The target is a DUF6894 domain-containing protein from an unclassified Mesorhizobium.

Target sequence: MVRDVRATMTIYYFDVEENGELTPDRAGVECTDFNHAKKEAVRAIVDMTRDALPDGDHHELQLTVRDKSGAVVLEVTLNFDARSGSR

Starting nanobody (VHH), numbered sequentially rather than by an antibody scheme: QVQLVESGGGLVQPGGSLRLSCAASGFNFSDYSMNWVRQPPGKGLEWVSGIDGKTFSTTYADSVEGRFTIIRDNDKKMVYLQMTSLKTEDTAVYYCARYFVNGGIRIMLHEGQGTQVTVSS

Predicted structure:
Amino acid sequence: MVRDVRATMTIYYFDVEENGELTPDRAGVECTDFNHAKKEAVRAIVDMTRDALPDGDHHELQLTVRDKSGAVVLEVTLNFDARSGSR
Amino acid sequence: QVQLVESGGGLVQPGGSLRLSCAASGFNFSDYSMNWVRQPPGKGLEWVSGIDGKTFSTTYADSVEGRFTIIRDNDKKMVYLQMTSLKTEDTAVYYCARYFVNGGIRIMLHEGQGTQVTVSS
Repeated sequence: MVRDVRATMTIYYFDVEENGELTPDRAGVECTDFNHAKKEAVRAIVDMTRDALPDGDHHELQLTVRDKSGAVVLEVTLNFDARSGSR
Repeated sequence: QVQLVESGGGLVQPGGSLRLSCAASGFNFSDYSMNWVRQPPGKGLEWVSGIDGKTFSTTYADSVEGRFTIIRDNDKKMVYLQMTSLKTEDTAVYYCARYFVNGGIRIMLHEGQGTQVTVSS
């Protein structure tokens, strides 16, 4: 009666909405736990936003993390808006 | 606006070869891992192969290693999948995908419309 707890992986789905365009995650991502999924969502949204920043005045990005039941367990949003003054 | 457009699919006999192409636009192509995923009839999506944008390091699913080769051209913003020794179980819609990759985690950010590959006698 030995319990093996060292290799439990949980699948999460990372839906991406960029400037109003939704890309549902059909593949899924195996993570060790929710905190791992949260950290990776934050890293991804920051990297995507950094990639976009020099090219525009506006960028909206949301990652929605769902568990395997389809329930939303996290929403991460990062929006950028640069407003110029009168010239 | 991200666009991924696949082409090169078709009907081929077992043992045959095909080369799939993916044209990418609307993002800093060299900053992202590019990948091929596939959906066999009546099944879920399965990852096939990936290539890093900076190191060009390649990875393959066990089922295709030794038979498929992923190639990218950062100047032309193209990704290719050279498929050889095709089997009937390789029949699927193949999608080009832009991924975020960190420490073995792969998040699919965008996928194309897909191109059908059919391996049949």

Every structure and effect described here comes from a structure prediction model, and no binding has been measured.

What happens when the binder's Y99 becomes leucine, Y99L?

Prediction: Predicted binding is weaker than for the starting design, which is the first reference and remains so. Y99 only grazes target A27, and with leucine there the model cannot place the binder reliably. So small a contact does not explain the loss, although the tyrosine may help shape the binder's own loop.

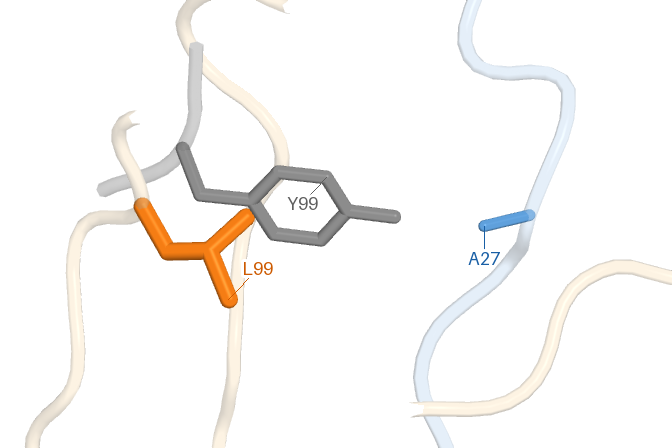
Close-up of Y99L, with the old side chain in gray, the new one in orange and target A27 in blue. In every panel, a dashed line is a polar contact in that particular model; the text goes by what most predictions agree on, which may be fewer bonds.

What does the shorter polar side chain of N28S do?

Prediction: Predicted affinity is about the same, and the edit is not kept. Binder N28 lightly touches target D51, while serine has no consistent partner. Elsewhere, a salt bridge appears between binder R98 and target E18, without a net benefit.

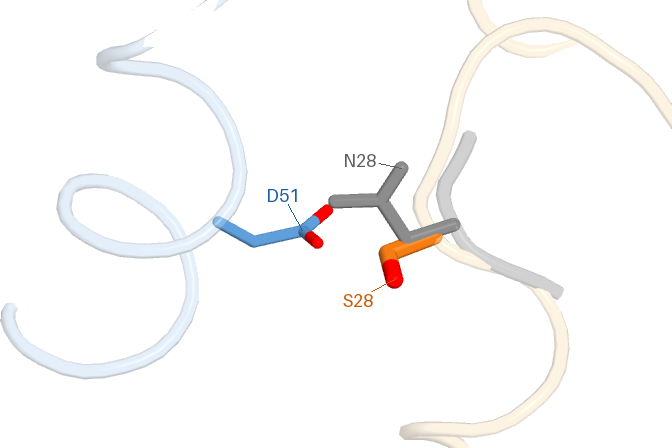
N28S beside target D51.

How does the binder respond to R106L, which trades a positive charge for a hydrophobic side chain?

Prediction: The modelled interface deteriorates, so R106 stays. The arginine makes only marginal contact with target V29, yet the mutant has no dependable docking position. The contacts leave the cause of this loss unclear.

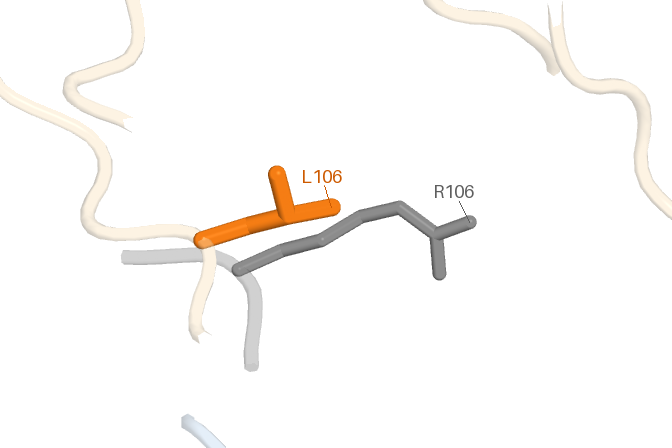
R106L, with no target residue near enough to be drawn.

What is the effect of an aromatic ring at binder position 108, M108F?

Prediction: This mutant has lower predicted affinity, and the reference is unchanged. M108 brushes target V16 and the stretch P24, D25, R26 and A27. With phenylalanine, the binder's placement becomes uncertain. A flexible methionine may follow this surface in a way that a rigid ring cannot.

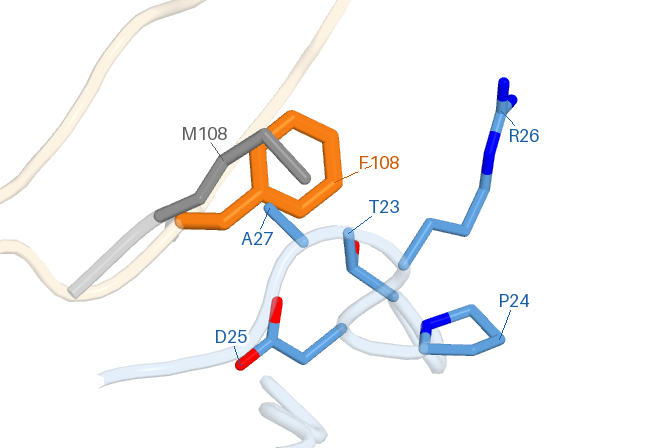
M108F alongside target T23, P24, D25, R26 and A27.

And if the same side chain is cut back to a methyl group, M108A?

Prediction: Predicted binding is far weaker, and M108 is retained. The light contacts with target V16 and P24 to A27 give way to a complex that the model cannot settle. Since both alanine and phenylalanine lose, the position probably needs reach as well as flexibility.

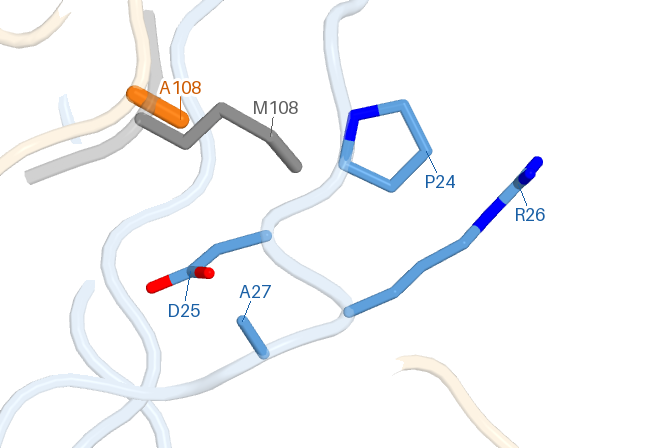
M108A alongside target P24, D25, R26 and A27.

What follows from adding a hydroxyl to the binder's F100, F100Y?

Prediction: The modelled interface improves, and this mutant becomes the reference. F100 rests against R43, A44 and D47 on a target helix. Tyrosine keeps the packing with A44 and D47 and adds a hydrogen bond to D47, a plausible source of the gain because aspartate readily accepts such bonds. The salt bridge from binder R98 to target E18 also appears, though it brought no net benefit with N28S.

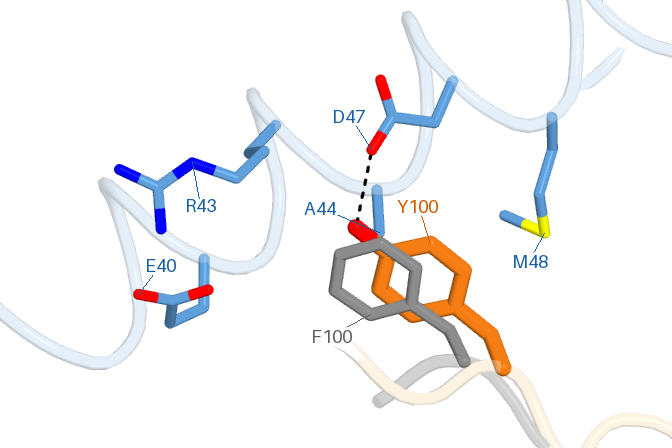
F100Y among target E40, R43, A44, D47 and M48.

How does a branched aliphatic side chain compare at this position, Y100L?

Prediction: Predicted affinity is lower than with tyrosine, which stays. Leucine still lies against target A44 but loses both the packing and the hydrogen bond with target D47. The backbone hydrogen bond from binder L109 to target T23 goes too. Leucine seems too short to cover the same stretch of helix, and it has no polar tip.

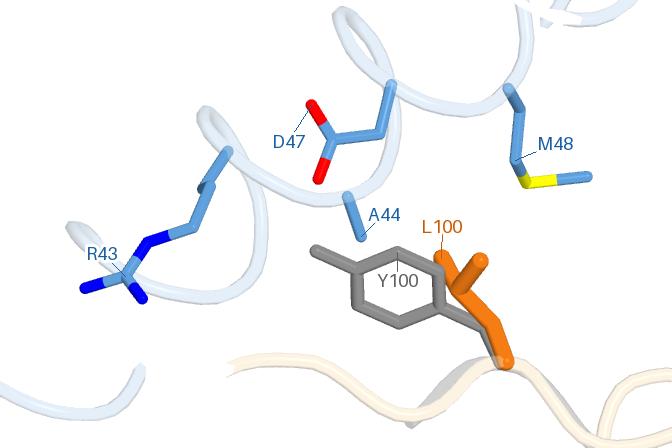
Y100L facing target R43, A44, D47 and M48.

What about a positive charge there, Y100R?

Prediction: The modelled interface deteriorates sharply, and the edit is dropped. Tyrosine's contacts with target A44 and D47 are replaced by no trustworthy arrangement. Arginine could in principle pair with D47, but target R43 is also close, and a charged, flexible chain may be a poor cover for the small nonpolar A44.

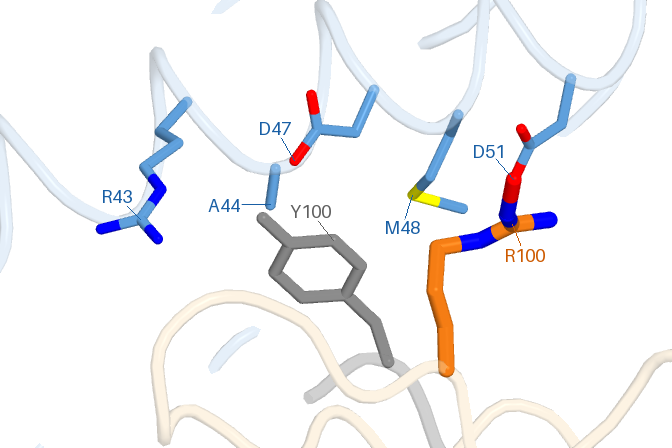
Y100R facing target R43, A44, D47, M48 and D51.

Where does the long, uncharged side chain of Y100M stand?

Prediction: It gives weaker predicted binding, so Y100 is carried forward. Methionine preserves the packing against target A44 and D47 but not the hydrogen bond to D47. A new hydrogen bond from binder Y32 to target D51 does not make up the difference. Taken together, the mutants at position 100 suggest that the site favors a ring bearing a hydrogen bond donor.

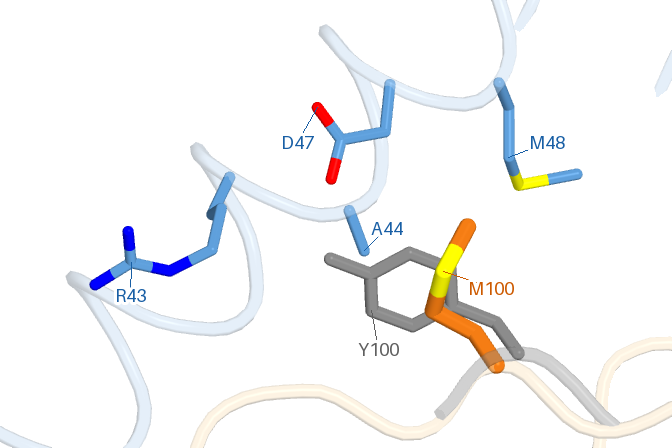
Y100M facing target R43, A44, D47 and M48.

What happens when the binder's H110 is exchanged for a small amide, H110N?

Prediction: Predicted affinity is higher, and the reference now carries both F100Y and H110N. Histidine skims target E18, E21 and T23, whereas asparagine keeps only a faint contact with T23. No new bond accounts for the gain. The smaller side chain may simply sit more easily beside these strand residues.

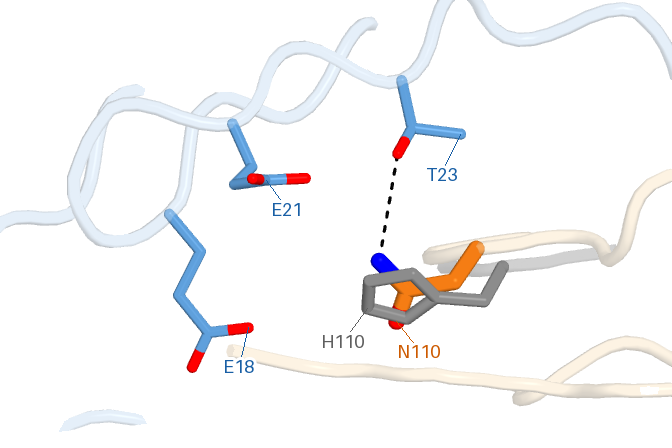
H110N near target E18, E21 and T23.

What comes of swapping one hydrophobic side chain for another, I105M?

Prediction: Predicted binding is essentially unchanged, and the reference keeps I105. Isoleucine and methionine both nestle against target V29, H36 and E40, so this patch appears to tolerate either shape. The mutant also brings binder Y32 against target M48, with no clear advantage overall.

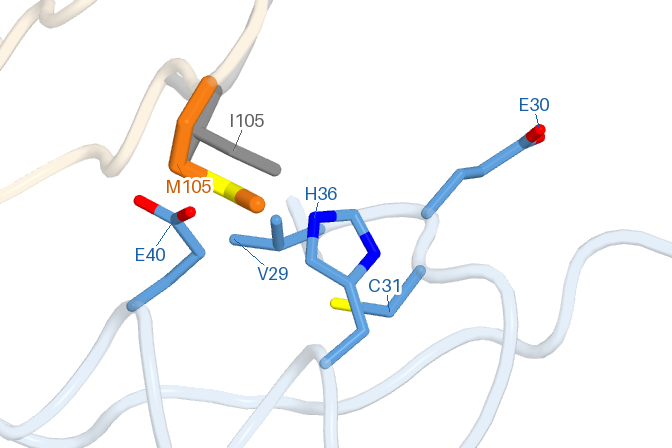
I105M with target V29, E30, C31, H36 and E40.

How does that patch respond to a charged side chain, I105R?

Prediction: Predicted affinity is far lower, and isoleucine stays. Arginine still packs against target H36 and E40, adding a hydrogen bond to the first and a salt bridge to the second, but it loses target V29. Both isoleucine and methionine cover that valine, so nonpolar contact probably matters more here than polar bonds, which must repay the cost of stripping water from a charge.

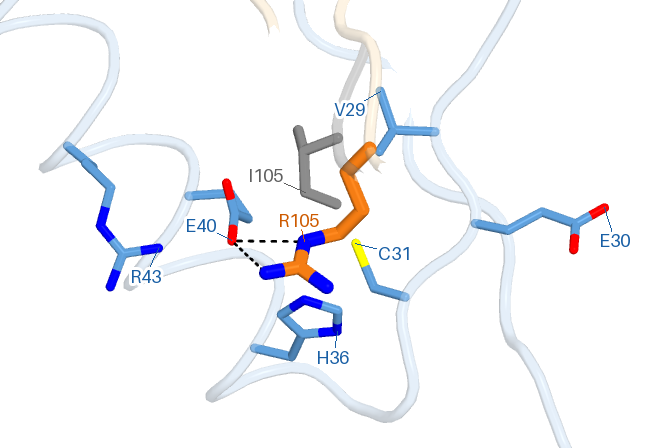
I105R with target V29, H36, E40 and R43.

What does a bulky aromatic side chain do in place of the binder's R98, R98W?

Prediction: The result is much weaker predicted binding, and the edit is set aside. In the reference, R98 forms a salt bridge with target E18. Tryptophan cannot supply that charge, and the model finds no convincing way to dock the mutant. Its bulk may add to the penalty.

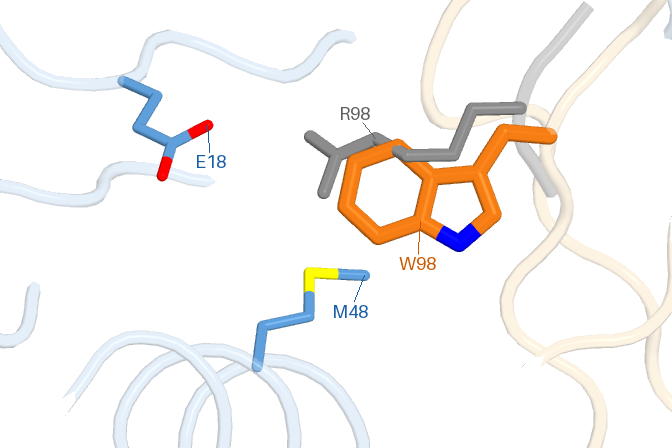
R98W near target E18 and M48.

How does N28S behave now that the reference contains Y100 and N110?

Prediction: Once again, predicted affinity hardly moves, and N28 remains. In this reference the asparagine donates a hydrogen bond to the backbone of target D51, while serine only just reaches that residue. The bond seems to contribute little, perhaps because water can take its place.

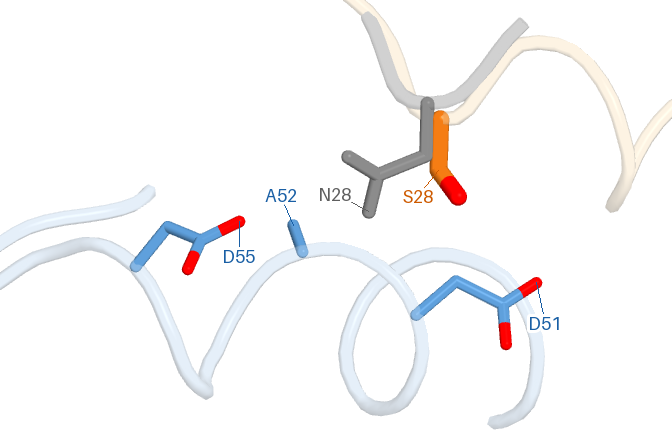
N28S near target D51, A52 and D55.

What is the effect of histidine at binder position 98, R98H?

Prediction: The modelled interface deteriorates, so arginine is kept. Histidine is shorter and mostly neutral, and it loses the salt bridge to target E18 without finding another lasting contact. Both replacements at this position are consistent with a need for a long, positively charged side chain.

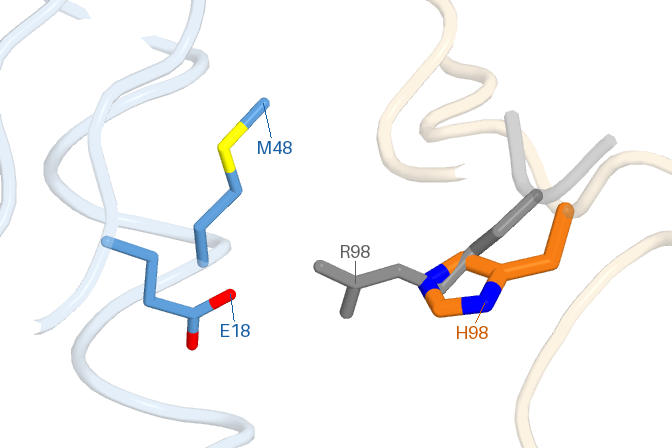
R98H near target E18 and M48.

What happens when the binder's D31 becomes serine, D31S?

Prediction: Predicted binding is stronger, and D31S joins the reference. D31 holds a negative charge close to that of target D51, whereas serine forms a hydrogen bond with it. Binder N28 also gains a hydrogen bond to D51. Relief of the repulsion and the new bonds may both help, and this mutant does not separate them.

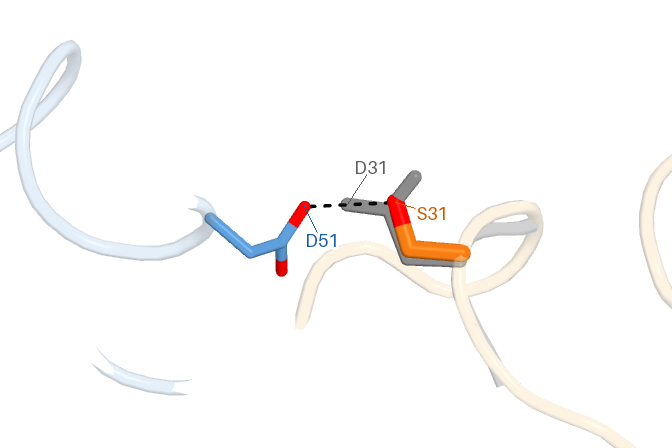
D31S beside target D51.

What does a positive charge at the neighboring binder position do, Y32K?

Prediction: The modelled interface deteriorates greatly, and Y32 is retained. Tyrosine lies against target M48 and hydrogen bonds to target D51. Lysine trades these contacts for salt bridges with target D47 and D51, and the surrounding interface shifts. Binder Y100 loses its hydrogen bond to target D47, instead bonding to target E40 and leaning on target R43, while binder N102 also bonds to E40. Binder N28 loses its bond to target D51, and binder M108 its packing on target A27. The Y32 ring may therefore both cover M48 and help hold the binder in position, roles that salt bridges do not fill.

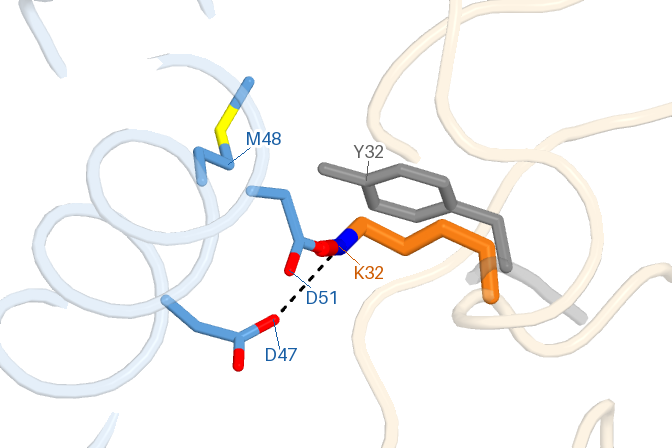
Y32K with target D47, M48 and D51.

How does a small branched side chain fare at binder position 99, Y99V?

Prediction: Predicted affinity is comparable to that of the reference, which stays as it is. The glancing contact with target A27 disappears. Binder N28 and S31 lose their hydrogen bonds to target D51, while S31 now packs against D51 and binder L109 against target V16. A ring at position 99 thus appears dispensable in this background. Y99L was made in the starting design, so the two outcomes could reflect either the side chain or its context.

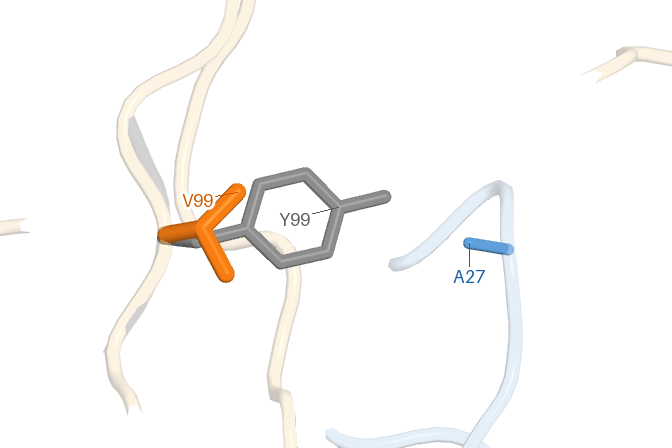
Y99V beside target A27.

The best design of the series combines D31S, F100Y and H110N. Its predicted binding is far stronger than that of the starting design, and its interface is modelled with confidence.

Final sequence: QVQLVESGGGLVQPGGSLRLSCAASGFNFSSYSMNWVRQPPGKGLEWVSGIDGKTFSTTYADSVEGRFTIIRDNDKKMVYLQMTSLKTEDTAVYYCARYYVNGGIRIMLNEGQGTQVTVSS

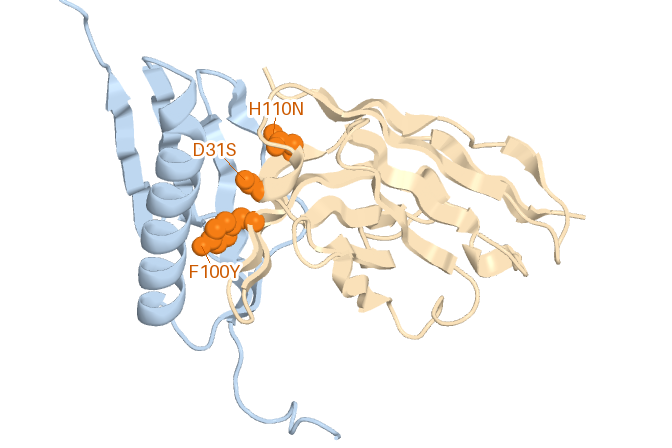
The whole final complex, with the target in pale blue, the binder in pale orange and the side chains that differ from the start as orange spheres.

Along the target's helical surface, the predictions favor uncharged side chains that can donate hydrogen bonds. Binder Y100 covers target A44 and bonds to D47, binder Y32 covers target M48 and bonds to D51, and binder S31 offers D51 a small polar partner. Position 28 accepts asparagine or serine in the backgrounds tried. Position 105 does best with a hydrophobic side chain, isoleucine or methionine, against target V29, H36 and E40.

Along the target's strands and loop, the predictions favor arginine at binder position 98 for target E18, a flexible methionine at 108 by target A27, and asparagine over histidine at 110. Binder R106 is also preferred to leucine, for unclear reasons. Other contacts in the final model remain untested by edits: binder Q39, L45 and E111 gather around target R26, binder I107 rests on target F14 and V29, and binder L109 meets target T23 and M48.

The predictions disfavor a negative charge at binder position 31, next to target D51, and either a rigid ring or a very short side chain at 108. They also argue against replacing the packing residues at 32, 100 and 105 with positive charges. Although acidic target residues lie close to all three, each such edit makes predicted binding far weaker, even where new salt bridges form.